A protein surface that mixes oily side chains with charged ones poses an awkward problem: a binder must shield the first kind from water without stranding the second. Such was the largely helical site on this target, the bacterial Microcin J25-processing protein McjB C-terminal domain-containing protein. All structures and binding outcomes described here came from a model, and none was measured.

Target sequence: MDRKIKITLIYIQELTKNWKKITSATEAANTSLLEFIKQKKTGCSMKAMFAKFLLELLGYRVKIVRGYYLSPERWVLHSWIKINEKEYDPSRKDFKITKNHSRIKHDKKIKSWRQILKLKRG

Starting binder, 64 residues in three helices: MSIQEEASKLFKKLAKIVKKALKSSGSSDPVEAVLSNGKTRKKVRKTLDKIHKIGEKVLEELEQ

This is the structural model for those sequences.
């Protein structure tokens, strides 16, 4: 990972480590960068948006990726960033994209790997 | 002052600069608003340099 990207993402995690988590999907979807700055609440979409802002000021071309992340029981809405052909998740400690990241919506509850296979589309 | 408190101070400074830039530029894009004014660009660059120093400090602590 590019060092400037890494230290930018580390700054965001340090800044927001004790901020309140946004629990409303509607509030998270409607929060602008300016509102993020004012309200000191955080979520995956807001960290991605702030990362995009800081990195674009440094000359990077950053896209927001919207998809899903597998929590213990279900896939939930999740946002991260793409720079060139590499993707990073500002919400993870290691900033890495994993097998638990998906751009495809999955069913609400997945209790076994066979249920996951059943949900895949050909 | 803790590293998180230093990070918060820089965030507040950046927030003030960005709010002023959006207001004075007429742009709805914060990046464009900052970059369209040479004085604002300089202020933001200085703040970003300090932000990166904070990121370096945290990284050094994680690697110890």
């Amino acid at each position: 990972m590019d060092r400037k990207i890494k230290i930018t993402l580390i700054y965001i995690q340090e800044l927001t480590k004790n901020w309140k988590k946004i629990t409303s999907a509607t509030e998270a979807a409607n929060t602008s960068l300016l509102e993020f700055i004012k309200q000191k609440k955080t979520g995956c979409s807001m960290k991605a948006m702030f990362a995009k802002f800081l990195l674009e000021l440094l000359g990077y071309r950053v896209k927001i990726v919207r998809g899903y992340y597998l929590s213990p029981e279900r896939w939930v809405l999740h946002s991260w960033i793409k720079i060139n052909e590499k993707e990073y998740d500002p919400s993870r400690k290691d900033f890495k994209i994993t097998k638990n990241h998906s751009r495809i919506k999955h069913d609400k509850k997945i209790k076994s790997w066979r249920q996951i296979l059943k949900l895949k589309r050909g | 002052m803790s590293i998180q408190e230093e990070a918060s101070k820089l965030f507040k400074k950046l927030a003030k600069i960005v709010k002023k830039a959006l207001k004075s530029s007429g742009s709805s894009d914060p990046v464009e608003a900052v970059l369209s004014n040479g004085k604002t660009r300089k202020k933001v660059r200085k703040t970003l340099d300090k932000i990166h120093k904070i990121g370096e400090k945290v990284l050094e602590e994680l690697e110890q």

The binder's first helix laid Phe11 against target Leu15, Ile37 and Phe50, its second reached target Glu56 and Leu57, and its third ran along target Ile7, Ile10 and Tyr11. Every mutation below was in the binder, and each variant was compared with its parent, the best design up to that point.

Variant 1 carried p.Ser8Asp and p.Lys12Pro in the first helix. Ser8 had grazed target Leu15, and Lys12 had no consistent partner. After these mutations, the binder showed a large predicted loss in affinity, and the starting design remained the parent. Asp8 still grazed that leucine and Pro12 made no lasting contact, but binder Gln4 and Phe11 lost backbone hydrogen bonds to target Glu14 and Tyr11. Proline lacks the amide hydrogen that a helix needs, so it may have distorted this stretch, although Asp8 could share the blame.

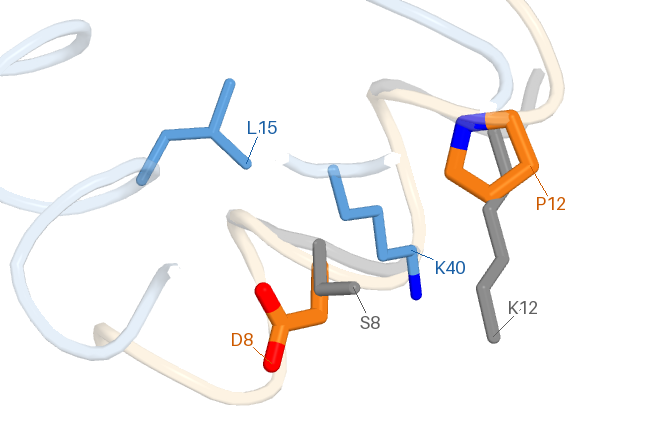
Mutations p.Ser8Asp and p.Lys12Pro near target Leu15 and Lys40, with old side chains gray, new ones orange and target residues blue. Each close-up shows one of several predicted models, with close polar atoms joined by dashes; only those that persist from model to model count as bonds in the text.

Variant 2 combined p.Ser24Lys and p.Pro30Ile. Ser24 had no regular contact, while Pro30, in the second helix, only brushed target Phe53. In their presence, predicted binding appeared enhanced, and this variant became the parent. Lys24 also lacked a partner, but Ile30 nestled against target Phe53, Leu57 and Trp113. Covering that hydrophobic cluster was the likeliest benefit, though neither mutation was tested alone.

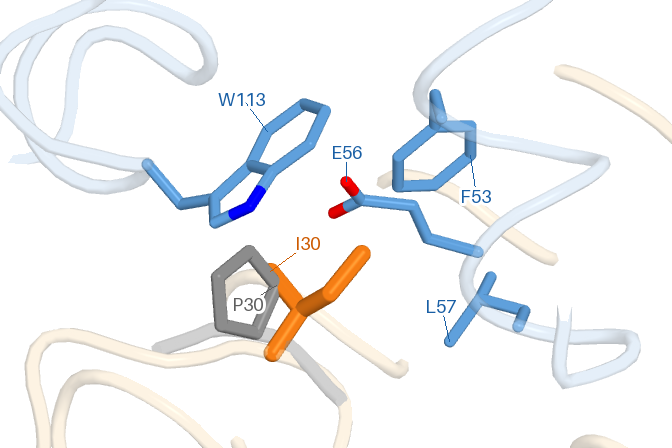
Mutation p.Pro30Ile with target Phe53, Glu56, Leu57 and Trp113, the old binder superimposed on the new pose.

Variant 3 introduced p.Leu48Arg and p.Ile51Glu in the third helix, where Leu48 had rested on target Leu57 and Leu58, and Ile51 on target Tyr11. The pair greatly weakened predicted binding and was dropped. The model could not place this binder reliably, so its contacts were unknown. Burying a charge means stripping away its water, a cost that these largely nonpolar partners probably could not repay.

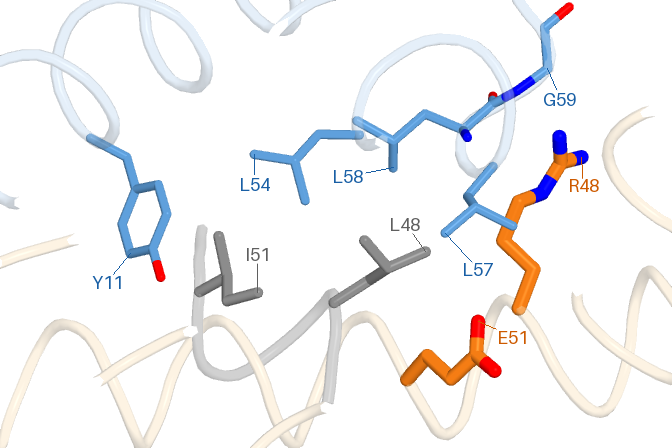
Mutations p.Leu48Arg and p.Ile51Glu overlaid on the parent's pose, with target Tyr11, Leu54, Leu57, Leu58 and Gly59.

Variant 4 paired p.Lys23Gln with p.Ser28Trp. Lys23 had lightly touched target Arg114 and Leu119, and Ser28, in a loop, had skimmed target Trp113. The predicted consequence was much weaker binding, and the parent stayed. No trustworthy pose emerged, and such faint original contacts did not explain the loss. Perhaps the loop had no room for tryptophan.

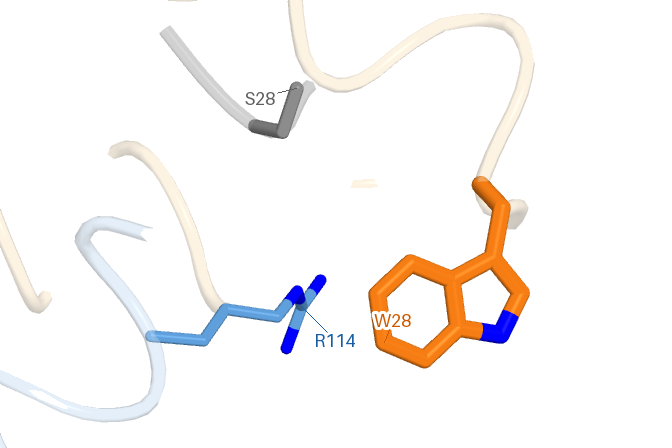
Mutation p.Ser28Trp overlaid on the parent's pose, beside target Arg114.

Variant 5 brought together p.Lys12Ile, p.Leu59Glu and p.Leu62Arg. In the parent, Lys12 lay against target Ile37, Leu59 covered target Ile7 and Ile10, and Leu62 had no stable contact. Once these were made, the modelled interaction was strengthened, and all three passed into the new parent.

Ile12 reached both Leu34 and Ile37 of the target. Glu59 kept the old packing and formed salt bridges with target Arg3 and Lys6, although binder Glu56 lost its own bridge to Arg3. Arg62 hydrogen-bonded to target Gln13, and binder Lys19 and Ser27 gained hydrogen bonds to target Leu117 and Arg114. Each new side chain suited its surroundings, but their contributions could not be separated.

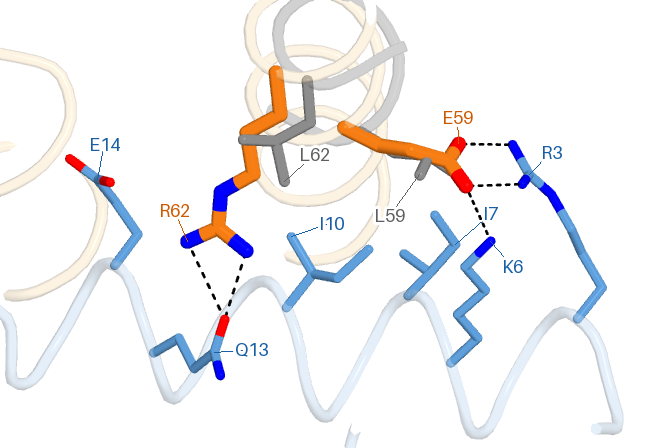
Mutations p.Leu59Glu and p.Leu62Arg with target Arg3, Lys6, Ile7, Ile10, Gln13 and Glu14.

Variant 6 carried p.Leu14Ile and p.Gly55Ala. Leu14 had sat against target Phe53 and Leu57, while Gly55 scarcely reached target Ile7, Ile10 and Tyr11. After both mutations, predicted affinity was on a par with the parent's, and neither was kept. Ala55's methyl group packed against all three of its neighbours, but Ile14 retained only target Leu57, and binder Ile54 left target Tyr11. The gains and losses may have cancelled.

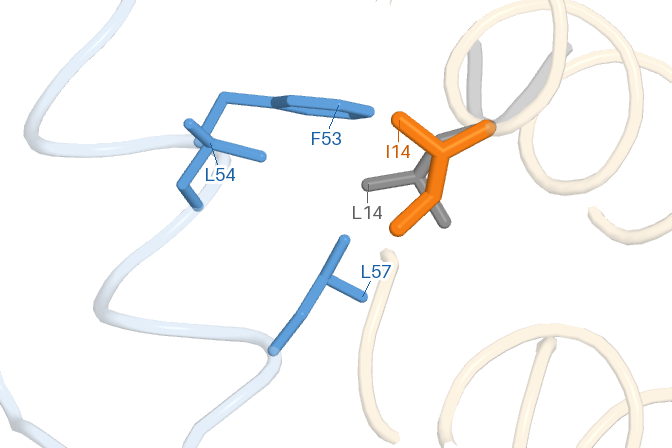
Mutation p.Leu14Ile with target Phe53, Leu54 and Leu57.

Variant 7 combined p.Leu14Phe, at that same leucine on target Phe53 and Leu57, with p.Glu59Gln, at the glutamate bridging target Arg3 and Lys6. With these present, binding appeared diminished in the model, and the parent was retained. Phe14 traded target Phe53 for Leu54, while binder Phe11 lost target Leu33 and Phe53. Neutral Gln59 kept its packing without the salt bridges. The larger ring may have crowded its neighbour, though the missing charge was also a candidate.

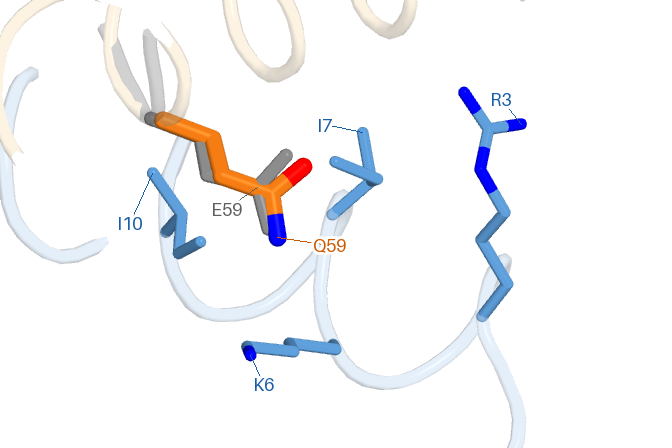
Mutation p.Glu59Gln with target Arg3, Lys6, Ile7 and Ile10.

Variant 8 introduced p.Ile3Leu and p.Lys46Asp. Ile3 had leaned on target Glu14, and Lys46 had no persistent partner. The pair left predicted binding essentially as it was and was not adopted. Leu3 made the same contact, and Asp46 stayed clear of the target. Swapping isomers and reversing a charge away from the interface presumably changed little that the target could sense.

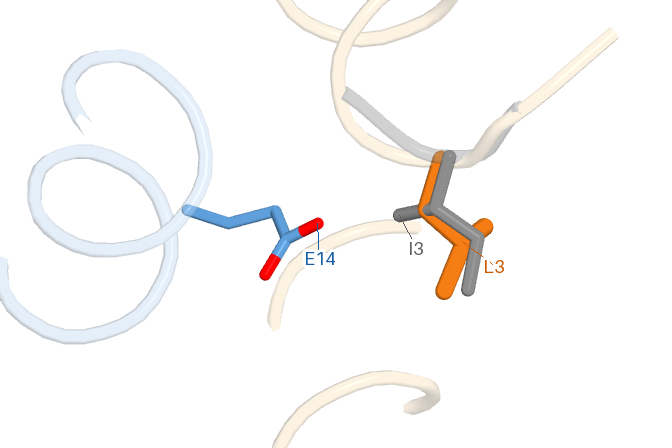
Mutation p.Ile3Leu beside target Glu14.

Variant 9 comprised p.Leu14Arg, p.Val18Ser and p.Val34Ala. Leu14 and Val18 had both covered target Phe53 and Leu57, with Val34 just reaching the latter. The consequence was a severe weakening of predicted binding, so the parent stood. No dependable pose was found. A charge, a small hydroxyl and a shortened side chain probably left that oily patch poorly covered, and may also have loosened the binder's own fold.

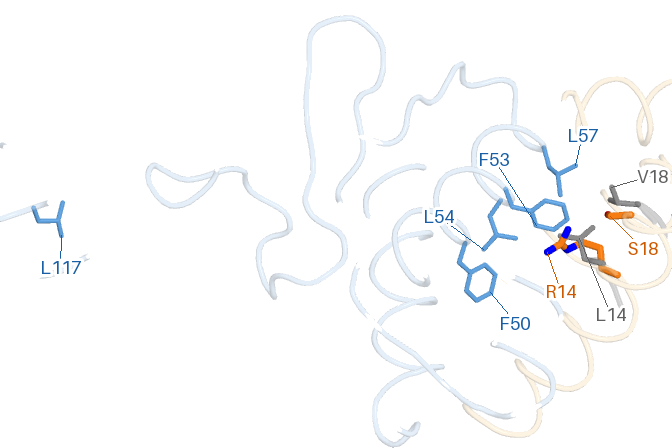
Mutations p.Leu14Arg and p.Val18Ser with target Phe50, Phe53, Leu54, Leu57 and Leu117.

Variant 10 carried p.Phe11Tyr, p.Leu48Ile and p.Glu59Tyr. Phe11 had been surrounded by target Tyr11, Leu15, Leu33, Ile37, Phe50, Phe53 and Leu54. Leu48 lay on target Leu57 and Leu58, and Glu59 paired with target Arg3 and Lys6. Once the three were made, the predicted interaction was undermined, and they were discarded. The binder's new Tyr11 lost target Leu33, Ile48 kept both partners, and Tyr59 replaced the salt bridges with packing and a hydrogen bond to target Lys6. A hydroxyl in the nonpolar pocket was a plausible cause, but was never isolated.

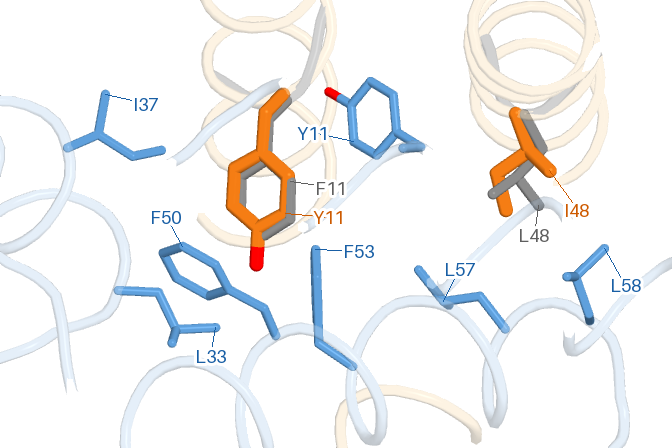
Mutations p.Phe11Tyr and p.Leu48Ile with target Tyr11, Leu33, Ile37, Phe50, Phe53, Leu57 and Leu58.

Variant 11 paired p.Gln4Asp with p.Leu22Met. Gln4 had hydrogen-bonded to the backbone of target Leu15 and Lys17, and Leu22 had packed against target Trp113 and Leu119. After these mutations, the binder showed about the same predicted affinity as the parent, which stayed. Asp4 lost those bonds and sat near the like-charged target Glu14, while Met22 kept the packing and extended it to target Arg114. Either the flexible methionine compensated or Gln4's bonds mattered little.

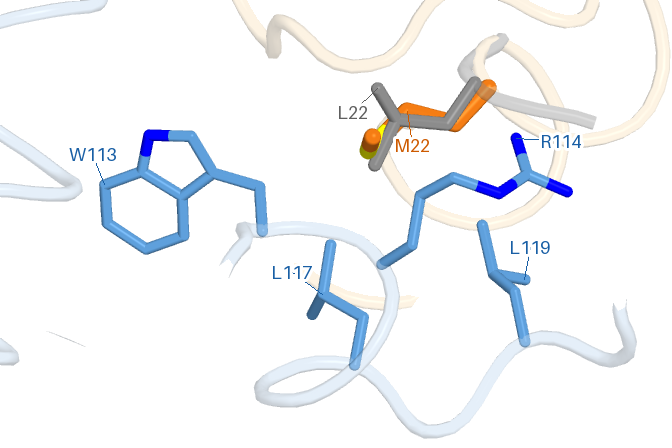
Mutation p.Leu22Met with target Trp113, Arg114, Leu117 and Leu119.

Variant 12 combined p.Ile12Val and p.Val58Leu. Ile12 had touched target Leu34 and Ile37, and Val58 target Ile10 and Glu14. In their presence, modelled binding appeared unaffected, and the parent was unchanged. Both replacements kept the same partners, suggesting that these positions could accommodate an aliphatic side chain one carbon shorter or longer, respectively.

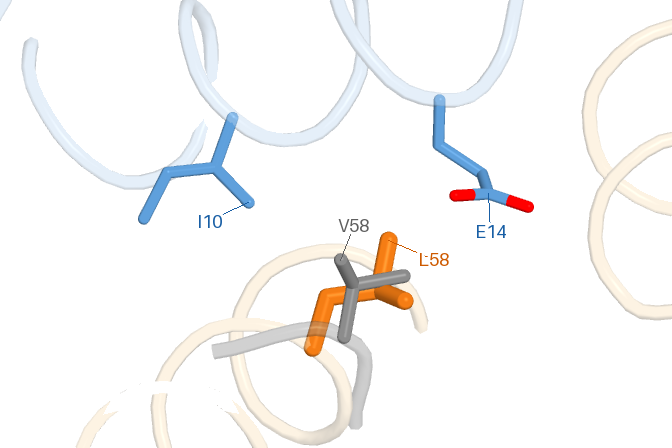
Mutation p.Val58Leu with target Ile10 and Glu14.

Variant 13 introduced p.Ile3Asn and p.Ala7Ser. Ile3 had contacted target Glu14, while Ala7 fitted against target Tyr11 and Leu15, with a backbone hydrogen bond to the tyrosine. Together they left predicted binding about level and were not carried forward. All those contacts survived. Asparagine was probably acceptable beside a charged partner, and serine small enough to take alanine's place.

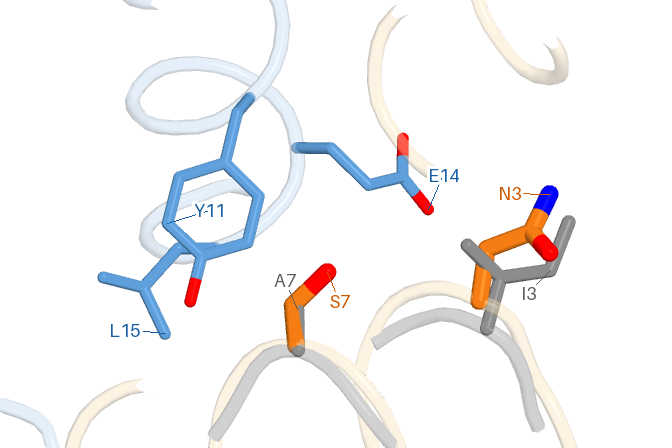
Mutations p.Ala7Ser and p.Ile3Asn with target Tyr11, Glu14 and Leu15.

Variant 14 carried p.Lys19Ala and p.Glu59Leu. Lys19 had packed against target Leu117 and Leu119 and hydrogen-bonded to the former's backbone, while Glu59 bridged target Arg3 and Lys6. The predicted consequence was preserved binding, with no change of parent. Ala19 hardly reached the target. Leu59 lay on target Lys6, Ile7 and Ile10, and binder Glu56 recovered its bridge to target Arg3, which may have softened the loss of charge.

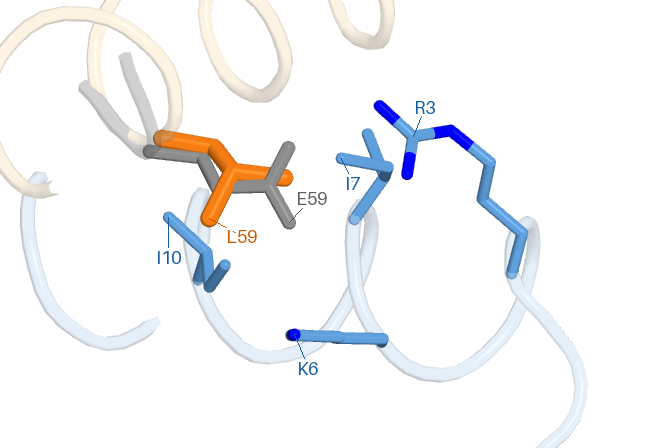
Mutation p.Glu59Leu with target Arg3, Lys6, Ile7 and Ile10.

Variant 15 combined p.Lys19His and p.Glu59Gln, again replacing the lysine on target Leu117 and Leu119 and the glutamate facing target Arg3 and Lys6. Once both were made, the modelled interaction remained much as in the parent, which was kept. His19 hydrogen-bonded to the backbone of target Arg114 and packed against it, Leu117 and Lys118. Gln59 held target Ile7 and Ile10 without salt bridges. Those bridges therefore seemed dispensable, pointing to Phe14 as the likelier problem in variant 7, unless His19 compensated here.

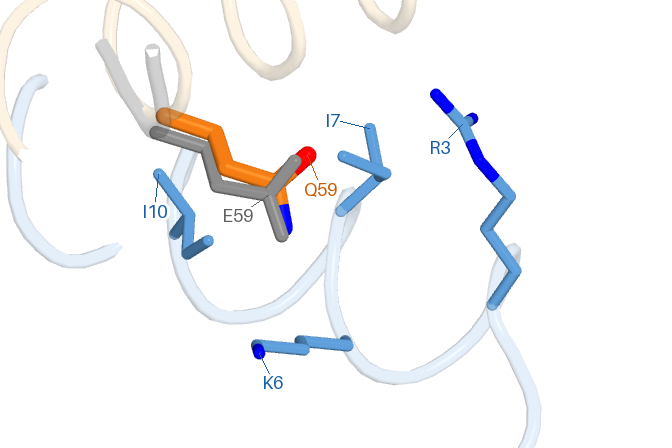
Mutation p.Glu59Gln shown against target Arg3, Lys6, Ile7 and Ile10.

Variant 16 comprised p.Val18Pro, p.Ile51Val and p.Arg62Leu. Val18 had rested on target Phe53 and Leu57, Ile51 on target Tyr11, and Arg62 had hydrogen-bonded to target Gln13. After these mutations, predicted affinity fell far below the parent's, and they were rejected. The pose was too uncertain to read. Leu62 had been tolerated in earlier parents and Val51 was a conservative change, leaving a helix-breaking proline as the main suspect.

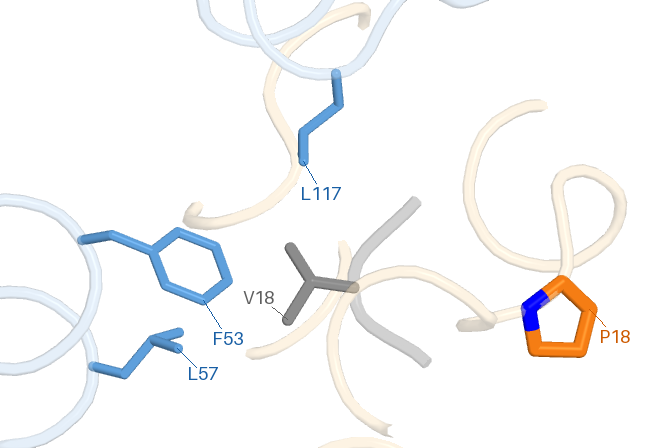
Mutation p.Val18Pro overlaid on the parent's pose, with target Phe53, Leu57 and Leu117.

The best design overall was variant 5, carrying p.Lys12Ile, p.Ser24Lys, p.Pro30Ile, p.Leu59Glu and p.Leu62Arg. It was predicted to bind better than the starting design, with a confidently modelled interface.

Final sequence: MSIQEEASKLFIKLAKIVKKALKKSGSSDIVEAVLSNGKTRKKVRKTLDKIHKIGEKVEEEREQ

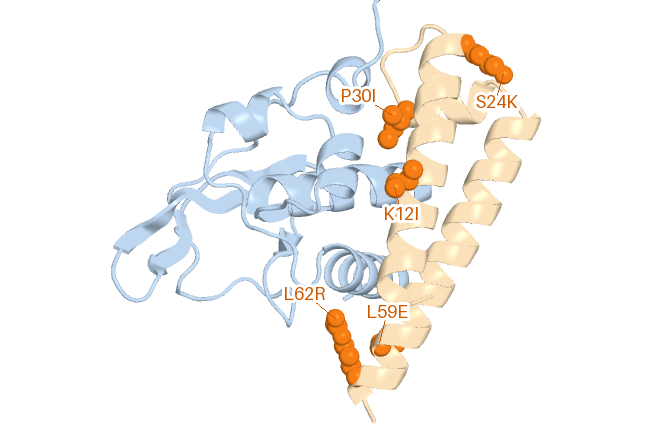
The final complex, with the target pale blue, the binder pale orange and side chains differing from the start as orange spheres.

Although mutations always came in groups, the predictions consistently favored keeping the target's hydrophobic face covered. That meant phenylalanine at binder position 11, in the pocket around target Leu15, Ile37 and Phe50, and aliphatic residues at binder positions 14, 18 and 30, over target Phe53 and Leu57. It also meant nonpolar side chains at binder positions 48 and 51, against target Leu58 and Tyr11, and isoleucine or valine at binder position 12, beside target Leu34.

The rim was more permissive. Binder positions 3, 4, 19 and 22 accepted substitutions, and position 7 took alanine or serine. Position 59 accepted glutamate, glutamine or leucine, each resting on target Ile7 and Ile10, while binder Arg62 offered target Gln13 a polar partner of uncertain individual value. The predictions argued most strongly against variants with proline inside the first helix, charged or polar replacements at binder positions 14, 18, 48 and 51, or tryptophan at loop position 28, and less strongly against those with phenylalanine at 14 or tyrosine at 11.